User: The target is D,D-heptose 1,7-bisphosphate phosphatase from Gammaproteobacteria.

Target sequence: MASGKLVVLDRTGVLQPPAEHSLAWVADALARLSNAGFTLVVASNEPGISTGDLDLDELEGFHTRLSELVENRGGTVAGFFYCPHTDAEQCHCRKPKTGLIDAIELEFATPANDMVLLTDQRCDLLLAEATGATALVVLTDQGHNTQVNYQGADLTTCANLAAAAEYLLAHY

Starting minibinder: MSAYYRRVVRVEIRLKRGGMIVARTTTRDGRTRRDAFPILPDADAEAEARRYAARFPGAEVTIRRER

This is the structural model for those sequences.
Amino acid sequence: MASGKLVVLDRTGVLQPPAEHSLAWVADALARLSNAGFTLVVASNEPGISTGDLDLDELEGFHTRLSELVENRGGTVAGFFYCPHTDAEQCHCRKPKTGLIDAIELEFATPANDMVLLTDQRCDLLLAEATGATALVVLTDQGHNTQVNYQGADLTTCANLAAAAEYLLAHY
Amino acid sequence: MSAYYRRVVRVEIRLKRGGMIVARTTTRDGRTRRDAFPILPDADAEAEARRYAARFPGAEVTIRRER
């Protein structure tokens, strides 16, 4: 179990609200964690930036909109770390390579084994194995597929982001 | 939406070894946020840093290369 209150969140399957909820619902969960003393950092693979399929202004606009909603609730998103590369570009940052986690360790002076990686994707489980971080899986988006296909240690799973926030508040 | 960009008064950009750009923004009320992204080895890191900084027209900008 991680001893620190640093949570590293994936973006797409974690921070995109399910159809019955809004971005405000996401911000509510993040603000609850932030107001309880968690440091929240988003770390995402964004290969669309390199391919041109994702507009960088749209990604940065999403980062800012989420930050504003969380700030309006008294919280803070401490940072947004992303890798713009495809697999073919063979960088050191595209998860499950450790470059984004290494940067977060330095910026927040927190070793990876004190982090929780909150994710719906296998690449973050492999990243947790490589770095010693604790993985927490949400079953939204790819989370069910990730759970079914993962052959590693026991997984801690939560139904969605709000449930993951409740879990973190209860166990940290 | 544009409120965040106007609230930022300082942008401190560090060009780290290995191609990572880390930008620390500070708002008028003292809140900080860190945005970080690596660049491709052949990309112009300073140009990318200046593109990022241009989003904050009223901010004091520093760009430092870390050795």
């Amino acid at each position: 179990m991680a001893s620190g209150k640093l949570v590293v969140l994936d973006r797409t399957g974690v921070l995109q609200p399910p159809a019955e909820h809004s971005l405000a619902w996401v911000a509510d969960a993040l603000a609850r964690l932030s107001n309880a003393g968690f440091t929240l950092v988003v770390a995402s693979n964004e290969p669309g930036i390199s391919t041109g399929d994702l507009d960088l202004d749209e990604l940065e606009g999403f980062h800012t909109r989420l930050s504003e909603l969380v700030e309006n609730r008294g919280g803070t998103v401490a940072g947004f770390f992303y890798c713009p590369h495809t697999d073919a570009e063979q960088c050191h940052c595209r998860k499950p390579k450790t470059g984004l986690i290494d940067a977060i360790e330095l910026e927040f002076a927190t070793p990876a084994n004190d982090m929780v990686l909150l994710t719906d994707q296998r690449c973050d489980l492999l990243l947790a194995e490589a770095t010693g971080a604790t993985a927490l899986v949400v079953l939204t988006d790819q989370g069910h597929n990730t759970q079914v296909n993962y052959q590693g240690a026991d997984l801690t799973t939560c139904a969605n982001l709000a449930a993951a926030a409740e879990y973190l508040l209860a166990h940290y | 939406m544009s409120a965040y960009y106007r609230r930022v008064v300082r942008v401190e950009i560090r060009l780290k070894r290995g191609g990572m750009i880390v930008a620390r923004t500070t708002t008028r009320d003292g809140r900080t946020r860190r945005d970080a992204f690596p660049i491709l080895p052949d990309a112009d890191a300073e140009a990318e840093a200046r593109r990022y900084a241009a989003r904050f027209p009223g901010a004091e900008v520093t760009i430092r290369r870390e050795r």

Model: Nothing here is measured in a lab: the structures are computed, and each effect is judged from the predicted interface.

User: What does Ala36Ser do to the binder?

Model: Ala36, in the third strand, forms backbone hydrogen bonds with the target's Phe80 and Tyr82 and rests against Phe81. With serine, predicted affinity falls. The same contacts persist, so the cost may lie in putting a polar hydroxyl beside an aromatic ring. The starting design remains the reference, the best so far, on which the next substitution is made.

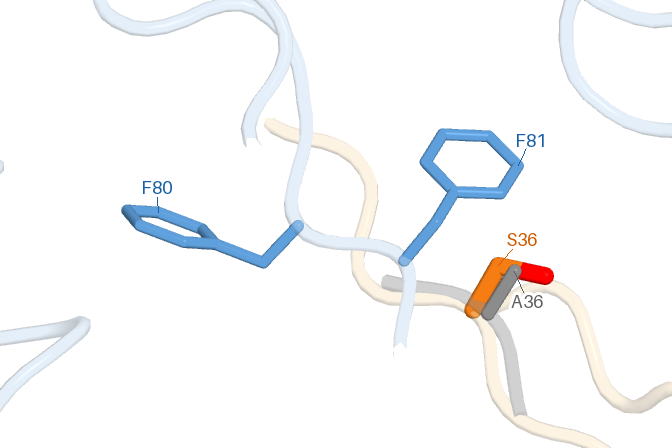
Ala36Ser beside target Phe80 and Phe81, with the old side chain gray, the new one orange and target residues blue. These views use one predicted model apiece and draw its polar contacts as dashes; only those that persist from model to model count as bonds in the text.

User: What about Tyr5Leu?

Model: Tyr5, in the first helix, only grazes the target's Glu60, Gly61 and Thr64. The leucine variant comes out ahead in the prediction and becomes the reference. Leu5 packs against target Thr64, and the binder's Tyr4 gains contact with target Ser67 and Glu71. The smaller side chain may let the helix settle more snugly.

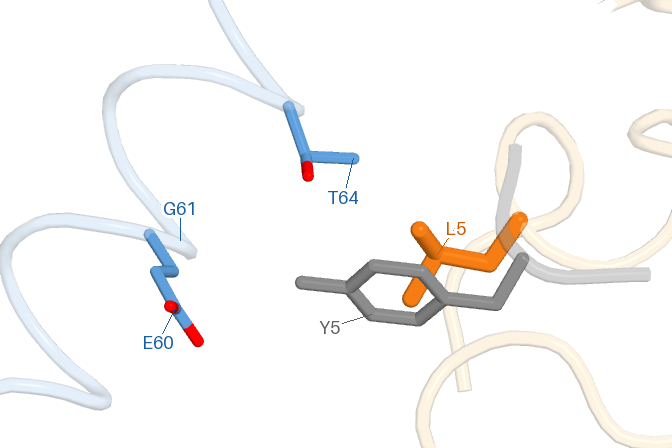
Tyr5Leu near target Glu60, Gly61 and Thr64.

User: How does Asp35Asn fare?

Model: Asp35, in the third strand, brushes the target's Gly79 and Phe80. The variant is far less likely to bind, by the model. Asn35 makes only faint contact with target His63 and Phe80, and the binder's Tyr4 and Leu5 lose their new packing. The local contacts don't explain why removing this charge costs so much.

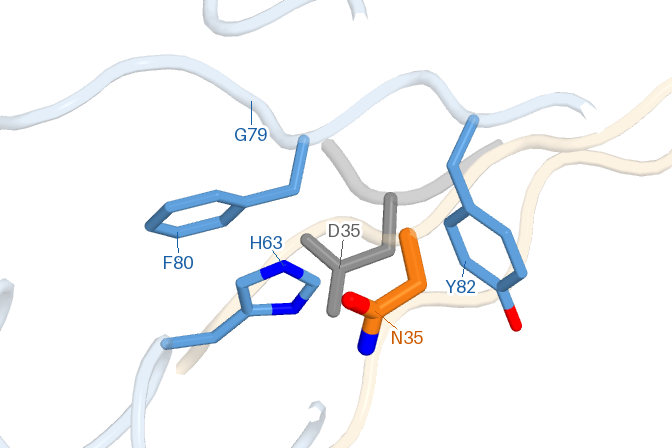
Asp35Asn with target His63, Gly79, Phe80 and Tyr82.

User: And Leu5Gln?

Model: Leu5 lies against the target's Thr64. Glutamine comes out behind in the prediction. It finds no lasting contact, and binder Tyr4 loses target Ser67, suggesting that a polar amide seats this helix less well than leucine does.

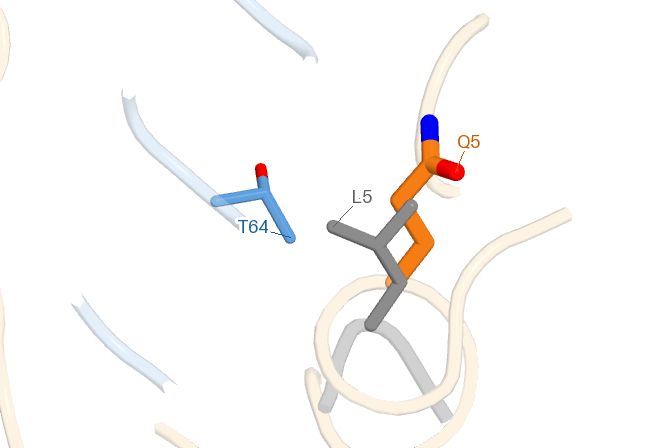
Leu5Gln beside target Thr64.

User: What happens with Ala3Asn?

Model: Ala3, in the first helix, just reaches the target's Glu68. Predicted affinity is essentially unchanged, and the reference keeps alanine. Asparagine makes the same glancing contact, so this position probably contributes little.

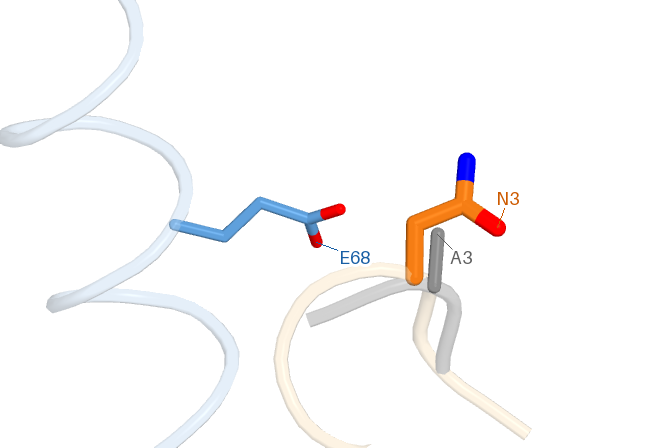
Ala3Asn near target Glu68.

User: Suppose a round combines Arg14Lys and Arg31Glu.

Model: Arg14, in the first strand, forms a salt bridge with the target's Glu107. Arg31, in the third, leans on target Glu71 and hydrogen-bonds to Thr76 and the Gly75 backbone. Predicted affinity falls sharply. The model cannot place the binder reliably, so there are no new contacts to read. Repulsion between the new glutamate and target Glu71 is plausible, but the round does not separate the two substitutions.

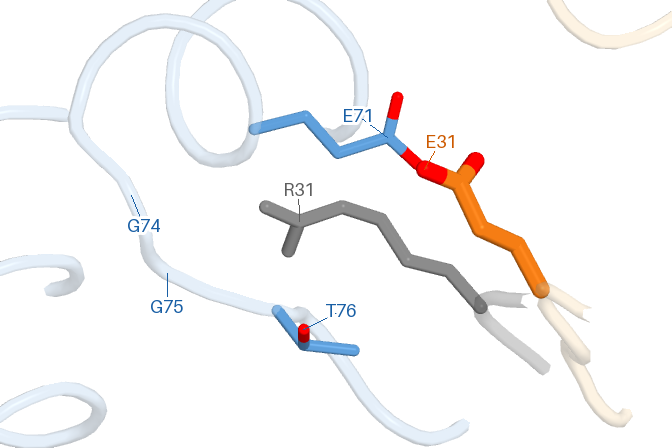
Arg31Glu with target Glu71, Gly74, Gly75 and Thr76.

User: What does Met20Leu do?

Model: Met20, in the second strand, has no consistent target contact in the current reference. The leucine variant is more likely to bind, by the model, and is carried forward. Leu20 packs against target Ala103, perhaps because a less flexible hydrophobic side chain sits more steadily there.

The whole binder also shifts. Its Arg7 gains a salt bridge to target Glu68, its Arg31 a hydrogen bond to target Asn72, and its Arg33 contact with target His63, while its Tyr4 and Leu5 give up their earlier gains. The benefit may therefore be spread across the interface.

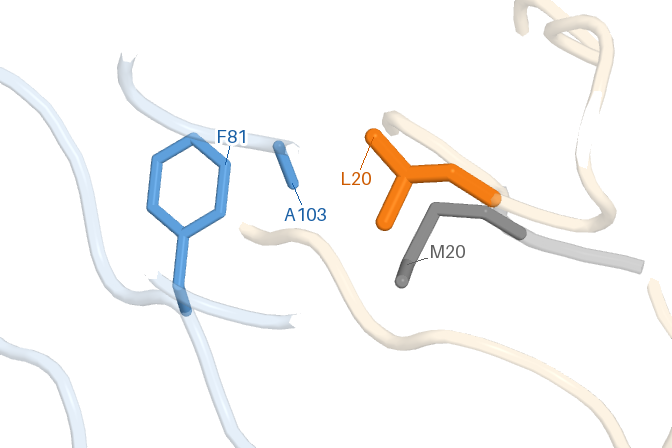
Met20Leu beside target Phe81 and Ala103.

User: How about Arg7His with Leu40Ile?

Model: Arg7, in the first helix, has that bridge to target Glu68, and Leu40, in a loop, nestles against target His85, Glu89 and Cys91. The pair comes out far behind in the prediction. His7 has no stable partner, and Ile40 retains only target Cys91. Either the lost charge pair or isoleucine's different branching could be responsible, or both.

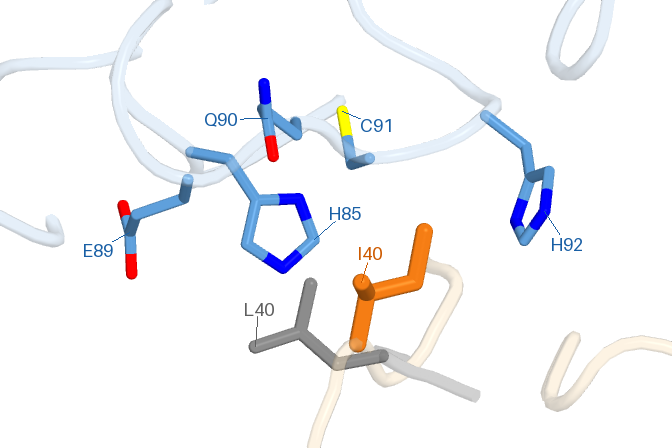
Leu40Ile among target His85, Glu89, Gln90, Cys91 and His92.

User: What is the effect of Tyr52Ile?

Model: Tyr52, in the second helix, touches the target's Leu56 and hydrogen-bonds to Glu60. Predicted affinity drops steeply. Ile52 keeps neither contact, probably because it lacks both the ring's reach and the hydroxyl.

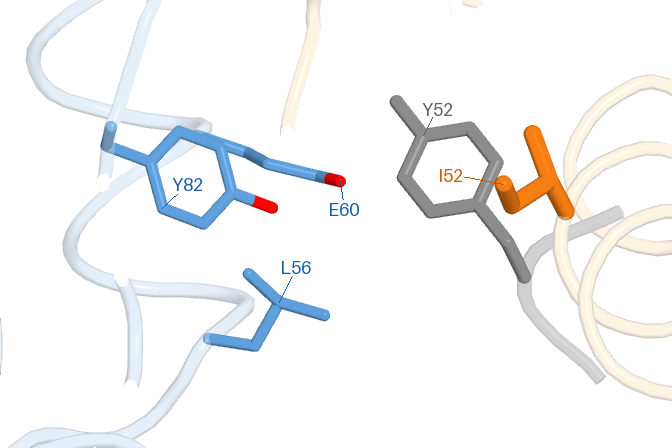
Tyr52Ile with target Leu56, Glu60 and Tyr82.

User: And Arg7Ile together with Leu20Lys?

Model: In the reference, Arg7 pairs with target Glu68 and Leu20 covers target Ala103. By the model, this variant is much less likely to bind, and its placement is uncertain. Isoleucine cannot form a salt bridge, and lysine brings charge to a nonpolar contact. Either could matter.

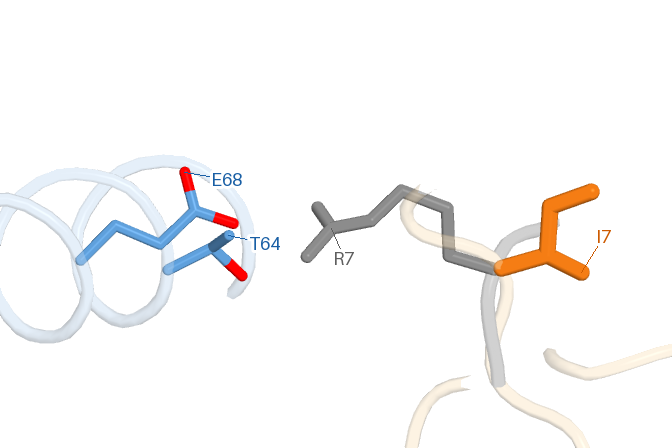
Arg7Ile near target Thr64 and Glu68, with the variant laid onto the earlier design's pose.

User: What about Leu20Arg with Thr27Asp?

Model: Both sit in the second strand, where Leu20 meets target Ala103 and Thr27 has no regular contact with the target. The variant lands far behind in the prediction, with no dependable bound arrangement. Both rounds that put a positive charge at position 20 thus fare badly, which hints at a hydrophobic preference, though neither tests it alone.

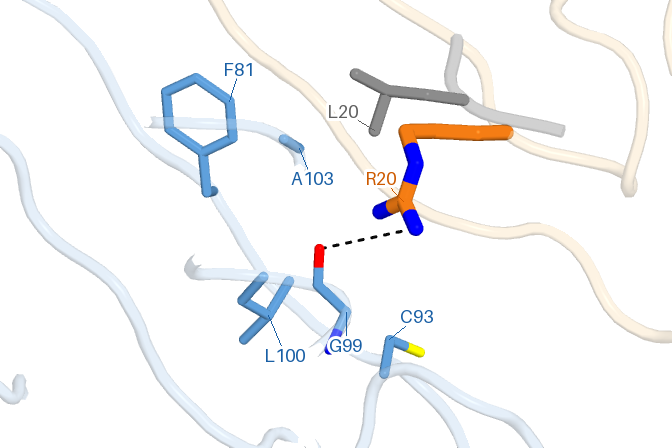
Leu20Arg with target Phe81, Cys93, Gly99, Leu100 and Ala103.

User: What does Phe56Asp change?

Model: Phe56, in the loop after the second helix, only skims the target's Glu60. There is a large fall in predicted affinity. Asp56 holds no contact, binder Tyr4 loses target Thr64, and binder Arg6 replaces Arg7 opposite target Glu68. The ring may support the binder's own fold, and an added acid may be unwelcome near this acidic surface.

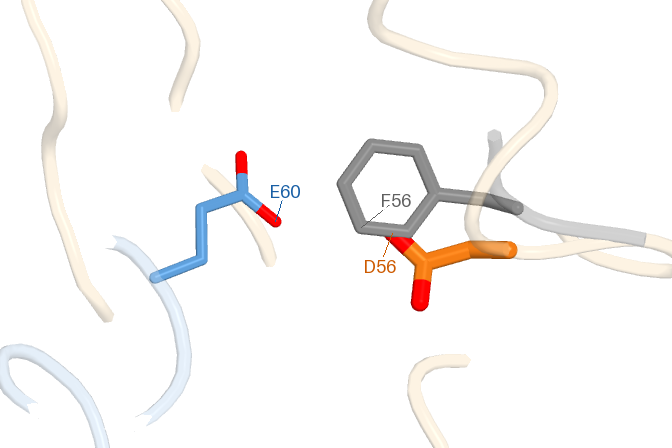
Phe56Asp near target Glu60.

User: And Arg14Lys with Phe56Pro?

Model: Arg14 bridges to target Glu107, while Phe56 sits at the fringe of target Glu60. The model makes this pair far less likely to bind. Lys14 preserves the bridge and Pro56 has no lasting contact, so the contacts explain little. A structural role for phenylalanine would fit both substitutions at 56, although lysine cannot be cleared.

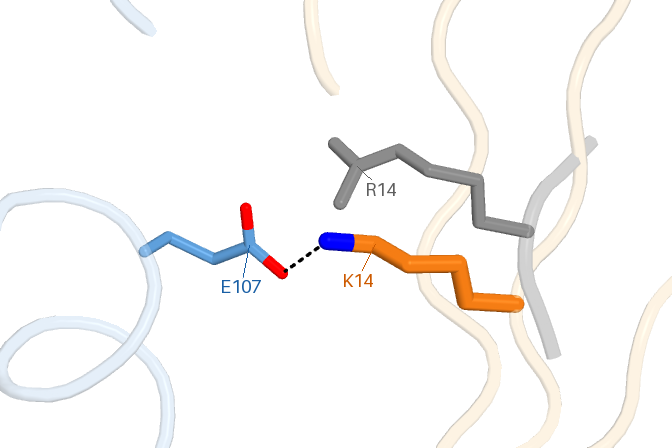
Arg14Lys beside target Glu107.

User: How does Ala36Arg do?

Model: Ala36 faces target Phe81, within the backbone pairing to target Phe80 and Tyr82. Predicted affinity plunges, and the model settles on no trustworthy pose. Taken with the serine result, this suggests a tight site suited to a small, nonpolar side chain.

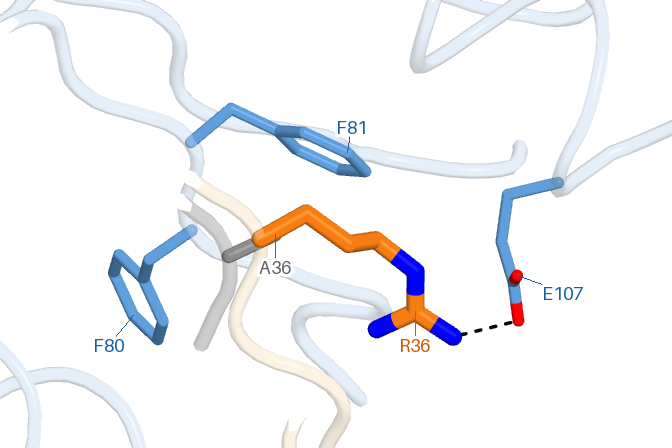
Ala36Arg with target Phe80, Phe81 and Glu107.

User: What happens with Leu5Glu?

Model: Since the shift that came with Met20Leu, Leu5 only brushes target Asp57 and Glu60. Glutamate comes out behind in the prediction. The binder moves again: Glu5 reaches target Thr64, but binder Leu20 leaves target Ala103. Touching Thr64 is evidently not enough, and repulsion from the nearby acids may drive the move. Leucine has now outranked tyrosine, glutamine and glutamate here.

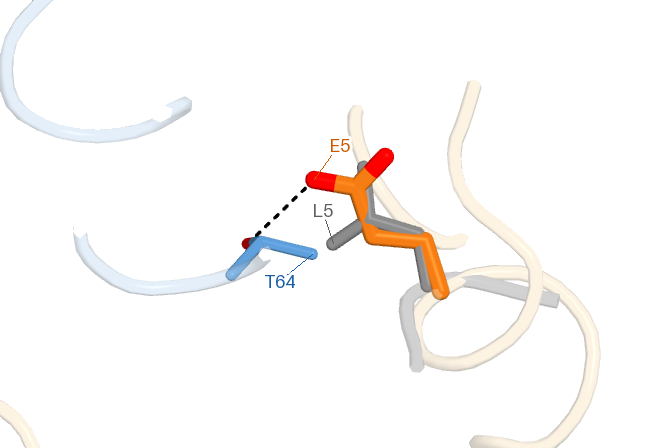
Leu5Glu near target Thr64, with the old binder laid onto the new pose.

User: What about Ala36Ile plus Phe37Tyr?

Model: Ala36 lies against target Phe81 in the strand pairing, and its neighbor Phe37 against target Tyr82. The result is much less likely to bind, by the model, which gives no reliable complex. Crowding at 36 would fit the arginine result, but the added hydroxyl at 37 may also contribute.

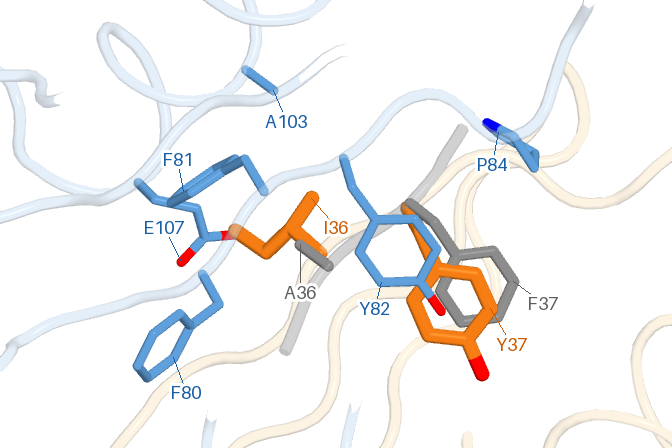
Ala36Ile and Phe37Tyr with target Phe80, Phe81, Tyr82, Pro84, Ala103 and Glu107.

User: And Leu40Glu?

Model: Leu40 contacts the target's loop residues His85, Glu89 and Cys91. Predicted affinity falls a long way. Glu40 hydrogen-bonds to target His85 but sits close to the like charge of target Glu89. Repulsion and lost packing probably outweigh the new bond.

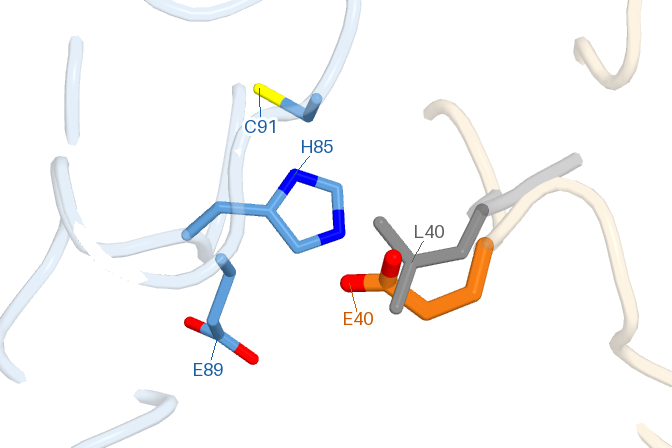
Leu40Glu among target His85, Glu89 and Cys91.

User: What do Ser2His and Arg33Val do together?

Model: Ser2, in the first helix, scarcely reaches target Asp57. Arg33, in the third strand, lies against target His63 and Phe80 and hydrogen-bonds to Thr64. Predicted affinity rises sharply, making this the new reference.

His2 packs against target Asp57, and Val33 against target Thr64 and Phe80. Binder Leu5 also closes in on target Asp57, and binder Asp35 and Tyr52 on target Glu60. Valine suits strands and may allow a closer approach, while histidine reaches farther than serine, but neither can be credited alone.

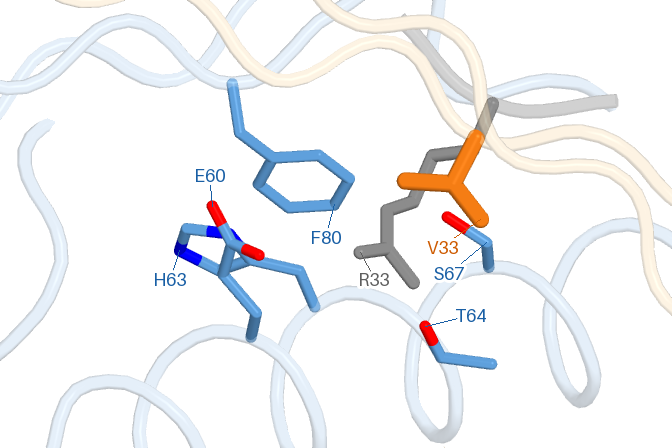
Arg33Val with target Glu60, His63, Thr64, Ser67 and Phe80.

User: How does Arg55Met fare?

Model: Arg55, in the second helix, rests on target Leu56 and forms salt bridges with Asp57 and Glu60. Methionine comes out about level in the prediction, so the reference keeps arginine. Met55 packs against the same residues, and contacts elsewhere are both gained and lost. Packing may compensate for the bridges, which often add little when exposed to water.

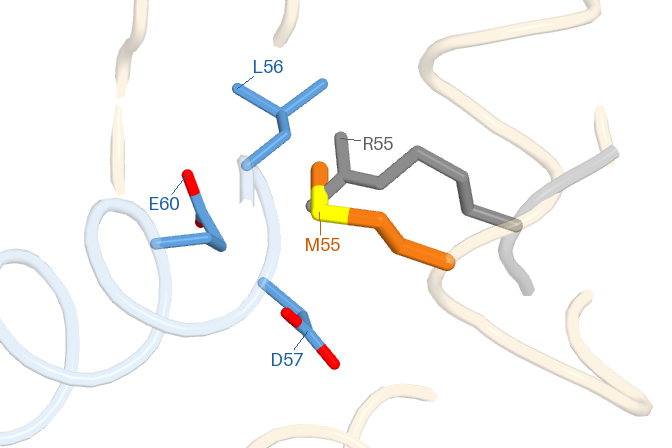
Arg55Met beside target Leu56, Asp57 and Glu60.

User: Which design is best overall, and what does this target want?

Model: The best carries Ser2His, Tyr5Leu, Met20Leu and Arg33Val, and comes out far ahead of the start in the prediction, with a confidently modelled interface.

Final sequence: MHAYLRRVVRVEIRLKRGGLIVARTTTRDGRTVRDAFPILPDADAEAEARRYAARFPGAEVTIRRER

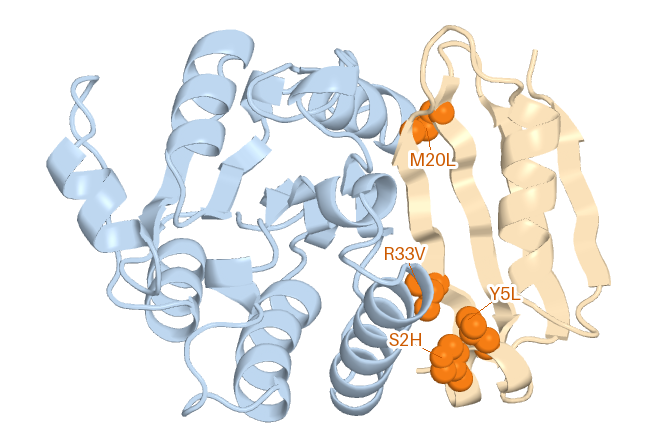
The final complex, with the target pale blue, the binder pale orange and side chains that differ from the start as orange spheres.

The predictions favor a binder strand that pairs with the backbone of target Phe80 and Tyr82 through positions 34 and 36. They prefer small, nonpolar alanine at 36 and aspartate over asparagine at 35. Valine at 33 is favored in combination with histidine at 2.

Around that strand, they favor leucine at 20 against target Ala103, at 40 against the target's His85 loop, and at 5 beside the target's acidic helix. Aromatic residues are preferred at 52, where tyrosine hydrogen-bonds to target Glu60, and at 56, despite little direct contact.

The best design also keeps Arg14, Lys16 and Arg34 opposite target Glu107, and Arg31 opposite target Glu71, though no round isolates those charges. At binder position 55, methionine serves about as well as arginine.

The predictions argue against bulk or polarity at binder position 36, acids at 5, 40 and 56, and losing the tyrosine at 52. On the weaker evidence of paired substitutions, they also disfavor positive charge at 20, an acid at 31 and replacing Arg7.